# Side-chain preferences of an antibody Fv against flowering-promoting factor 1-like protein 1

The target was flowering-promoting factor 1-like protein 1, a small protein from flowering plants (Mesangiospermae). Its binding site comprised one face of a helix, neighbouring strands and their adjoining loops.

Target sequence: MSVWVFNSNGVITTQNASKRKALVHLPTGQVVSSYSSLEQILRELGWERYYEGESDLYQFHKHSSIDLISLPRDFSRFSSVYMYDIVIKNPNIFHVRDV

Starting Fv: VH: EVQLVESGGGLVQPGGSLRLSCAASGFTFRLWPMNWVRQAPGKGLEWVGEIKMKSNNETTHYAESVKGRFTISRDDSKNSLYLQMNSLKTEDTAVYYCARIYTDVTPDSDNDLFKDPWGQGTTVTVSS VL: DIVMTQTPLSLSVTPGQPASISCKSSQSLVNEFGFTLLNWVLQKPGQSPQRLIYEASNRDSGVPDRFSGSGSGTDFTLKISRVEAEDVGVYYCMQIYNLITFGQGTKLEIK

Folding the sequences together gives this model.
Amino acid sequence: MSVWVFNSNGVITTQNASKRKALVHLPTGQVVSSYSSLEQILRELGWERYYEGESDLYQFHKHSSIDLISLPRDFSRFSSVYMYDIVIKNPNIFHVRDV
Amino acid sequence: EVQLVESGGGLVQPGGSLRLSCAASGFTFRLWPMNWVRQAPGKGLEWVGEIKMKSNNETTHYAESVKGRFTISRDDSKNSLYLQMNSLKTEDTAVYYCARIYTDVTPDSDNDLFKDPWGQGTTVTVSS
Amino acid sequence: DIVMTQTPLSLSVTPGQPASISCKSSQSLVNEFGFTLLNWVLQKPGQSPQRLIYEASNRDSGVPDRFSGSGSGTDFTLKISRVEAEDVGVYYCMQIYNLITFGQGTKLEIK
Repeated sequence: MSVWVFNSNGVITTQNASKRKALVHLPTGQVVSSYSSLEQILRELGWERYYEGESDLYQFHKHSSIDLISLPRDFSRFSSVYMYDIVIKNPNIFHVRDV
Repeated sequence: EVQLVESGGGLVQPGGSLRLSCAASGFTFRLWPMNWVRQAPGKGLEWVGEIKMKSNNETTHYAESVKGRFTISRDDSKNSLYLQMNSLKTEDTAVYYCARIYTDVTPDSDNDLFKDPWGQGTTVTVSS
Repeated sequence: DIVMTQTPLSLSVTPGQPASISCKSSQSLVNEFGFTLLNWVLQKPGQSPQRLIYEASNRDSGVPDRFSGSGSGTDFTLKISRVEAEDVGVYYCMQIYNLITFGQGTKLEIK
């Protein structure tokens, strides 16, 4: 849901009243900026592509776990909700921060 | 609990060699770059070098003062970091620390696992 | 190579008085995302170094609020509003922008 905010200089638009979020891969210090880089990191962590779910989702599973990471197909919709899910499912590897 | 324990320090003559080890526990060692840092008696901290994780081909970088003489390696199956020191000089006399140090972006340290853990150090004395 | 310059190199302070330590880098430590990649590290007597401040101004957990960091770009300051006996040790600024470089260290002593 978008919230419109007005100031003395005009219209400022924000979907969240809070700051933008970025997912950081702590071992490299790298901000995750594409699904191709995220997939490489997740594969190193033992995640594999999961194709048996919805075709409009970008999903990963672990061989030894019931956990499933479900992401929107379009990276432009990769929001903080998915970032926090990745953090929880990969303890001590990722960090979400304001940009 | 994250722990780093160095060993292998001792007395060695100039021109000699010594191998330091660092045993890591409490984190998934293979996923992290590692560093060596040293401190000469009465002096400040000096970064010695780093080794990246396997996904970055274990690429190493060294301070100019040790390049060509020191080699960093790791054995992920043993959760161990190594520093091979050759052609030692009296200037290499120091306490040597292994450390996991975040670079680029640093996490909030509310969780002990997000802190930059350092070992207690091992002493190398290079003297004739 | 990024050169880190600390001043002063030694500081003797009466308990309860403020202290200020300056650190300058030879180039900007701000990355493309606006993160300032400068940490402050404290080494207390007989101990291993411990991170005190990260990203120029954020205190690590358990660090008293009398410590504050400021600055961006190339000029950084660590302030202690009221020095206590437990604050003795050597303070280093540390850049993590490209590899790792420490300042020379600032030894804090109590008068």

All structures and outcomes came from computational prediction, and none was confirmed by experiment. Residues are numbered sequentially along each chain. Binder residues carry the prefix VH or VL, and unprefixed residues belong to the target.

In the starting model, CDR-H1 and CDR-H2 met the target helix at E44 and L45 and the loop at L26 and P27. CDR-H3 contacted V24, L26, G29, N92 and R97, while VL covered V31, R97 and V99. Each trial was built on, and compared with, the best variant up to that point, called the working design.

## The helix and the flanks of the site

Trial 1 combined VH S55L with VL F33Y, and predicted affinity increased. VH S55 had formed a hydrogen bond to E44, whereas the leucine lay against both Q40 and E44. VL Y33 kept the contact that phenylalanine had made with V31. Elsewhere, VH R30 gained a salt bridge to E44 and VH M53 reached T28. Leucine may suit this helix because glutamine and glutamate offer aliphatic stems beneath their polar tips, although its contribution could not be separated from the tyrosine's. Both substitutions entered the working design.

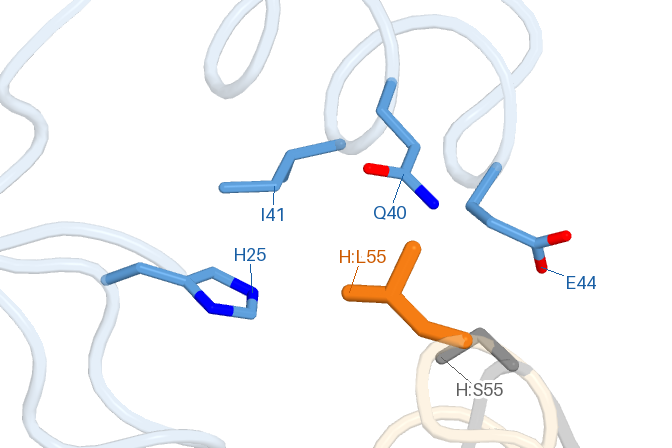
VH S55L near target H25, Q40, I41 and E44, with the old side chain in gray, the new one in orange and target residues in blue. These views use one predicted model apiece and draw its polar contacts as dashes; the text goes by what most predictions agree on, which may be fewer bonds.

Trial 2, VH R30N with VH M53V, gave a large predicted loss. The arginine had engaged both the backbone and the carboxylate of E44, and the methionine had rested on P27 and T28. The variant could not be placed reliably on the target, so its contacts were unknown. Both replacements are shorter and plausibly lacked the reach of the originals.

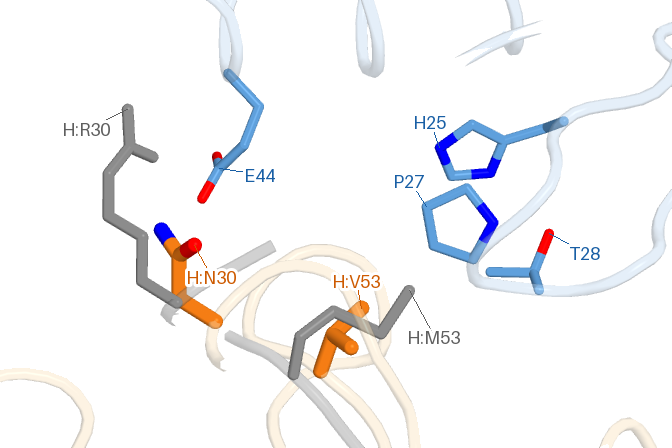
VH R30N and VH M53V with target H25, P27, T28 and E44.

In trial 3, VH N56T and VL E55D came out far behind in the prediction. VH N56 had only grazed T28, and the threonine had no consistent partner. VL D55 retained the salt bridge to R97, but VH L55 lost its contact with E44 and VH N111 its hydrogen bond to N92. A shorter acid might have held R97 at the expense of fit elsewhere, or the threonine might have disturbed CDR-H2.

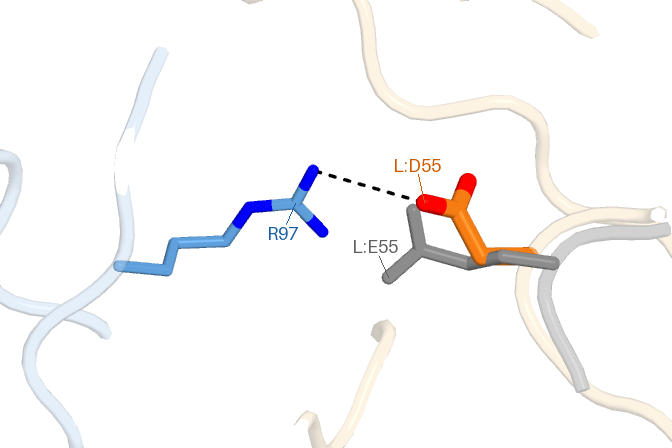
VL E55D beside target R97.

Trial 4 introduced VH L31M and VH P33W, which were predicted to impair binding severely. VH L31 had contacted L45 and VH P33 had sat against P27; the variant yielded no dependable binding geometry. Tryptophan may have been too bulky for a place where two proline rings met, though the more flexible methionine could also have contributed.

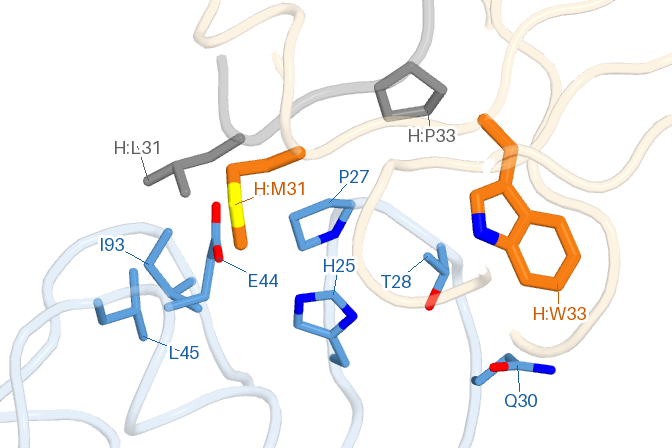
VH L31M and VH P33W among target residues including P27, T28, E44 and L45.

## CDR-H3 and the central loops

Trial 5 tested VH T106P alone, and predicted affinity decreased sharply. The threonine had lain against H95 and formed a hydrogen bond to it. Proline has neither a hydroxyl nor a backbone NH, and it restricts the loop's conformation. Losing the hydrogen bond may have been costly in this particular background, but the modelled complex was too uncertain to confirm that.

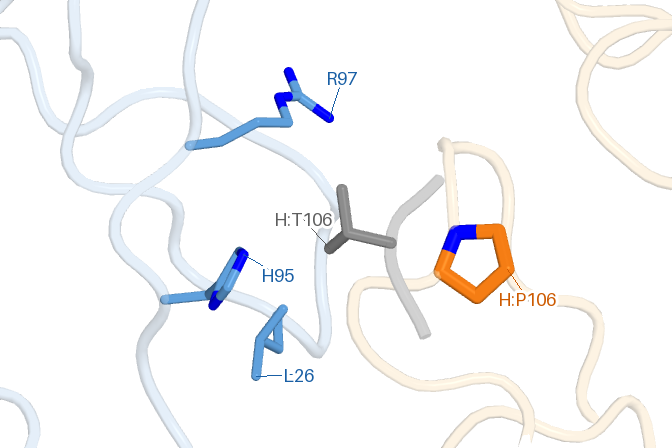
VH T106P with target L26, H95 and R97.

With VH V105P and VL N31D, the variant in trial 6 was expected to be a much weaker binder. VH V105 had leaned on R97, while VL N31 had no regular target contact. No trustworthy arrangement emerged for the variant. Proline could have distorted CDR-H3, although an effect of the added charge in CDR-L1 could not be excluded.

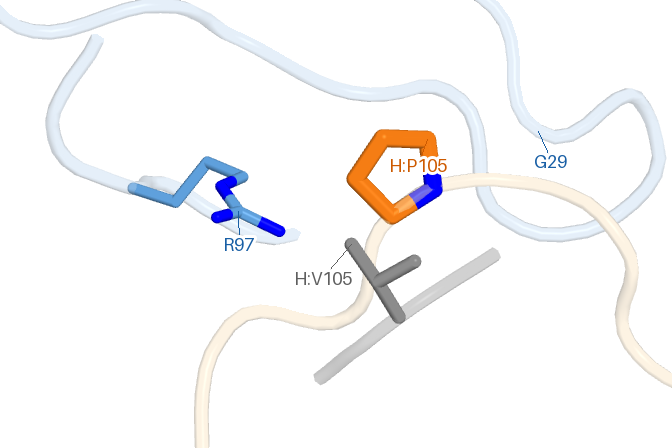
VH V105P near target G29 and R97, with the variant superimposed on the earlier design's pose.

Trial 7 paired VH W32F with VH V105P and fell far behind in the prediction. The tryptophan had covered L26 and P27, and the valine had met R97, but the positions of their replacements were uncertain. Phenylalanine offers less surface to the target loop. The recurrence of VH V105P cast suspicion on that proline, though it was never tested alone.

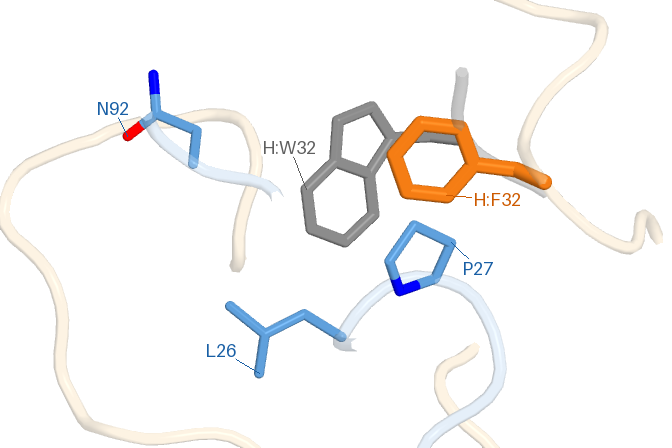
VH W32F beside target L26, P27 and N92.

VH P33I and VH N111L, in trial 8, produced a large predicted loss. The working design had used these positions to contact P27 and to form a hydrogen bond with N92, respectively, and the variant had no well-defined placement. A leucine side chain cannot make that hydrogen bond, and isoleucine removes proline's backbone constraint. Together with trial 4, this suggested a preference for VH P33 without proving it.

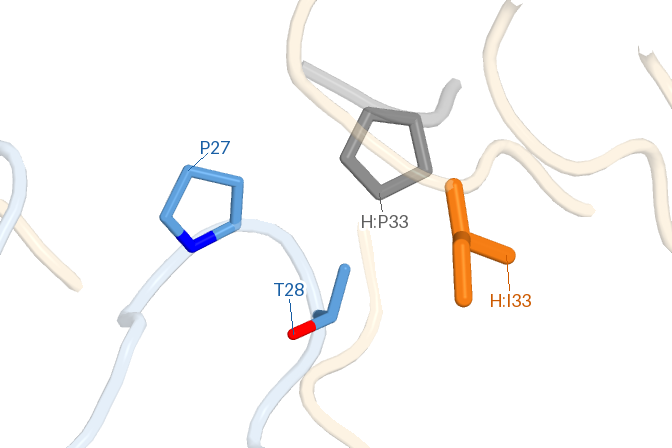
VH P33I next to target P27 and T28.

## The VL patch and the interface rim

Trial 9 combined VH R30Y with VL E55D, and predicted affinity dropped steeply. The original residues had formed salt bridges with E44 and R97, respectively; new contacts could not be assigned with confidence. Tyrosine removed the positive charge near the helix, but VL E55D had also been present in trial 3 and may have accounted for much of the effect.

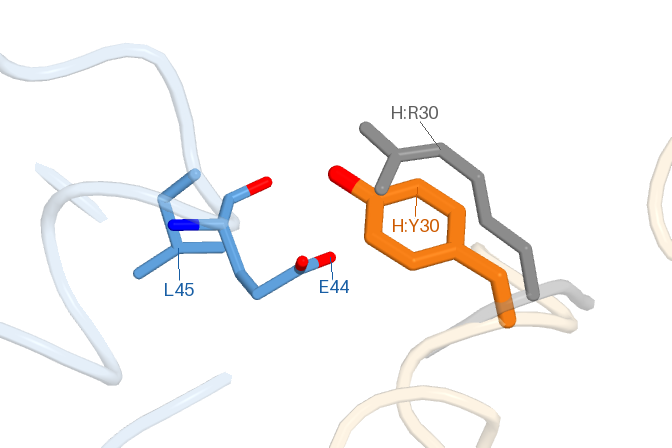
VH R30Y near target E44 and L45, with the variant overlaid on the earlier design's pose.

The single substitution in trial 10, VL F35D, was predicted to impair binding greatly. The phenylalanine had lain across V31, R97 and V99, and without it the Fv found no convincing orientation. Although an acid might seem a natural partner for R97, this patch apparently needed a broad nonpolar side chain to cover the valines and the arginine's stem.

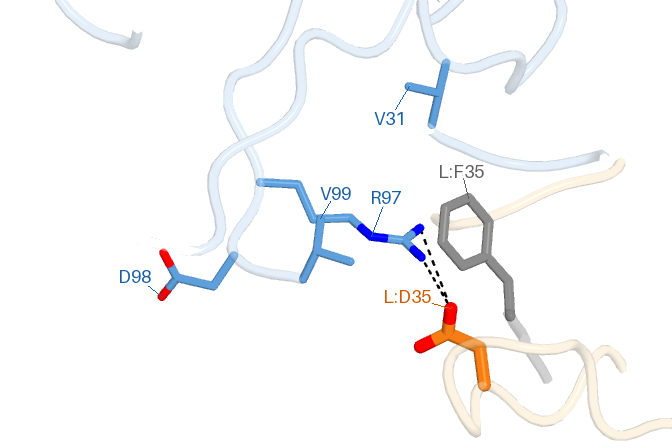
VL F35D with target V31, R97, D98 and V99.

Trial 11 tested VH E58Y, which came out ahead in the prediction. Neither glutamate nor tyrosine made a persistent target contact. Moreover, the salt bridge from VH R30 to E44 and the contact of VH M53 with T28 disappeared, suggesting that both were dispensable. The contacts did not explain the gain. The substitution was carried into the working design.

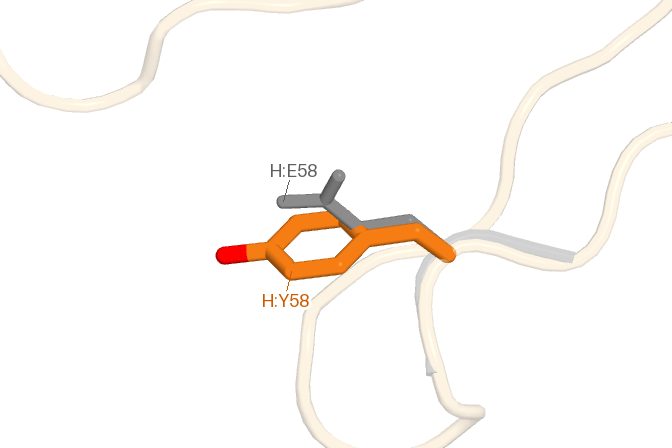
VH E58Y, with the old binder superimposed on the new pose and no target residue near enough to be drawn.

In trial 12, VH W32D and VL Y33I gave what was expected to be a far weaker binder. The aromatic rings had covered L26 and P27 from VH and V31 from VL, and the new complex was too ill-defined to interpret. A small charged residue is a poor match for leucine and proline, which made the aspartate a plausible cause, though the isoleucine may have shared responsibility.

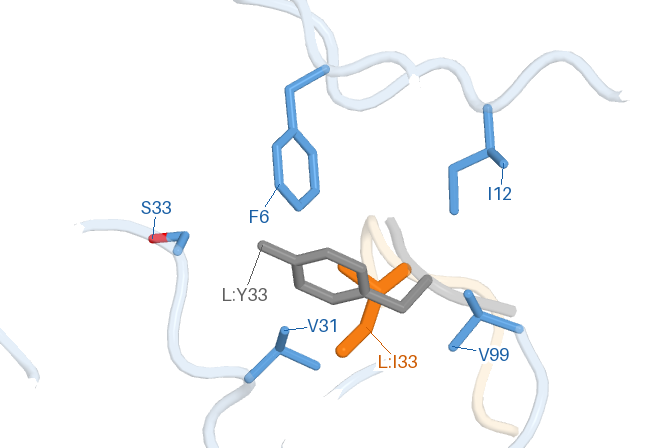
VL Y33I near target residues including V31, S33 and V99, with the variant overlaid on the earlier design's pose.

## The VH loops along the helix and strands

Trial 13 brought together VH K54R and VH D104L for a predicted gain. The lysine had rested against E44; arginine kept that contact and added a salt bridge. VH D104 had lacked a steady partner, whereas leucine settled against V24. VH L31 also gained I93, while VH V105 lost V24. Charge pairing at the helix and nonpolar cover for the strand were both reasonable explanations, and both substitutions joined the working design.

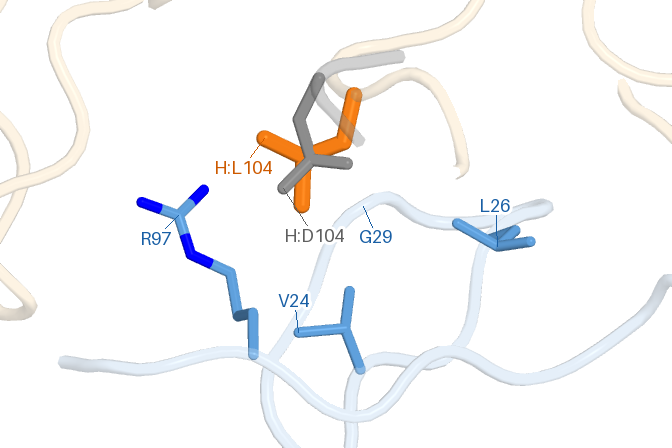
VH D104L with target V24, L26, G29 and R97.

Trial 14 introduced VH L31N and VH M53L, and predicted affinity decreased markedly. VH L31 had nestled against L45 and I93, but asparagine only brushed these residues and P27. VH L53 exchanged methionine's contact with P27 for marginal ones with H25 and T28. The Fv shifted, losing the hydrogen bond from VH R30 to the E44 backbone and the contact of VH L55 with Q40. A polar amide on a hydrophobic patch, a branched replacement for methionine, or both probably unseated it.

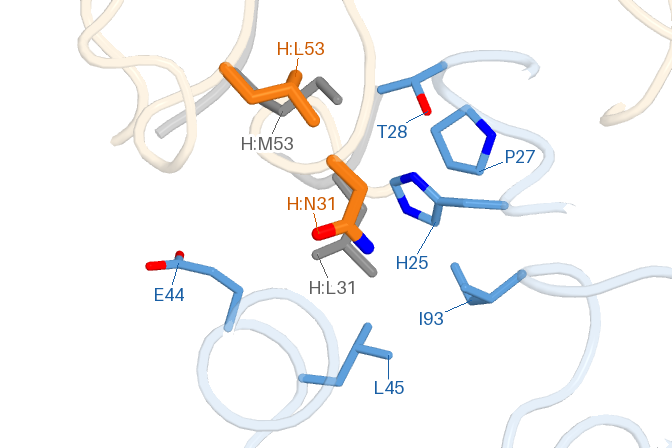
VH L31N and VH M53L among target H25, P27, T28, E44, L45 and I93.

VH R54K and VH L55V left the variant in trial 15 far behind in the prediction. The restored lysine scarcely reached E44 and formed no salt bridge. Valine retained Q40 but lost the leucine's contacts with I41 and E44, and VH M53 parted from P27. Lysine had been tolerated in earlier working designs, so the size of the loss may have reflected the valine, or the shortening of both neighbours at once.

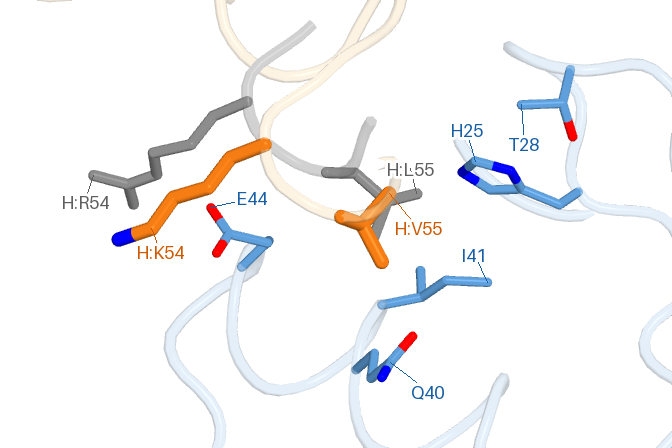
VH R54K and VH L55V near target residues including Q40, I41 and E44.

Trial 16 combined VH Y102L with VH T106P and was predicted to improve binding. The tyrosine had no stable target contact by this stage, and leucine made only a glancing one with L26. VH T106 had merely skimmed H95, whereas proline fitted against both L26 and H95. Contacts from VH L31 to I93 and VL F35 to V24 were lost.

The same proline had caused a large predicted loss in trial 5, where it replaced a threonine hydrogen-bonded to H95. Here that bond was already absent, and VH L102 and VH L104 may have helped the loop accommodate the ring. The trial did not isolate which difference mattered. Both substitutions were retained.

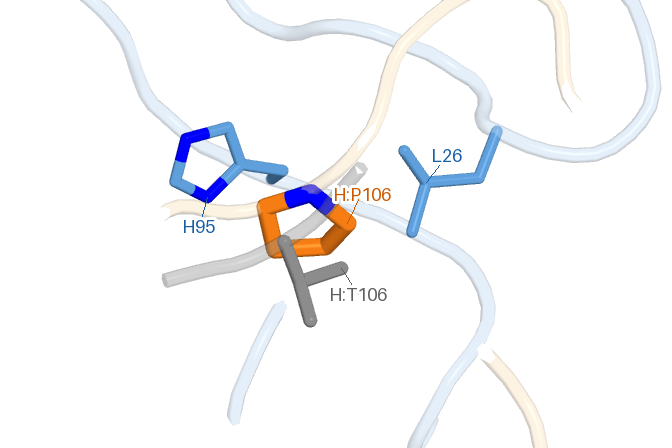
VH T106P beside target L26 and H95.

## The assembled interface

The variant from trial 16 was the best overall and was expected to be a much stronger binder than the starting Fv. It carried VH K54R, VH S55L, VH E58Y, VH Y102L, VH D104L, VH T106P and VL F33Y.

Final Fv: VH: EVQLVESGGGLVQPGGSLRLSCAASGFTFRLWPMNWVRQAPGKGLEWVGEIKMRLNNYTTHYAESVKGRFTISRDDSKNSLYLQMNSLKTEDTAVYYCARILTLVPPDSDNDLFKDPWGQGTTVTVSS VL: DIVMTQTPLSLSVTPGQPASISCKSSQSLVNEYGFTLLNWVLQKPGQSPQRLIYEASNRDSGVPDRFSGSGSGTDFTLKISRVEAEDVGVYYCMQIYNLITFGQGTKLEIK

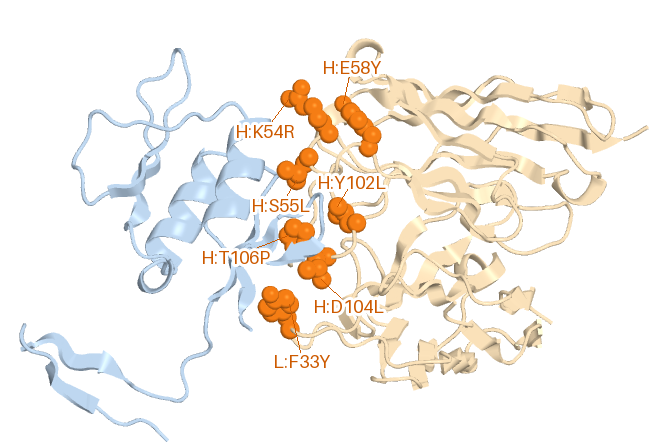
The whole final complex, with the target in pale blue, the binder in pale orange and side chains that differ from the start as orange spheres.

Because most substitutions were tested in pairs, preferences at individual positions remained largely inferences. At the helix, the predictions favored long side chains: VH R54 to pair with E44, VH L55 to cover Q40, I41 and E44, VH L31 against L45, and VH R30 at the E44 backbone. The loop at L26 and P27 suited the nonpolar group of VH W32, VH P33 and VH M53. VH Y58 was favored over glutamate despite having no steady contact.

In CDR-H3, the predictions favored nonpolar VH L104 against V24 and G29, and VH P106 against L26 and H95, the latter only in the background that included VH L102 and VH L104. VH N111 supplied a hydrogen bond to N92, flanked by the untested VH L113 and VH F114. In VL, they favored aromatic VL Y33 and VL F35 over the V31 patch, with the longer acid, VL E55, facing R97.

The predictions argued against small polar or charged residues on hydrophobic patches, shorter side chains at established contacts, larger residues in place of VH P33, and proline in place of VH V105.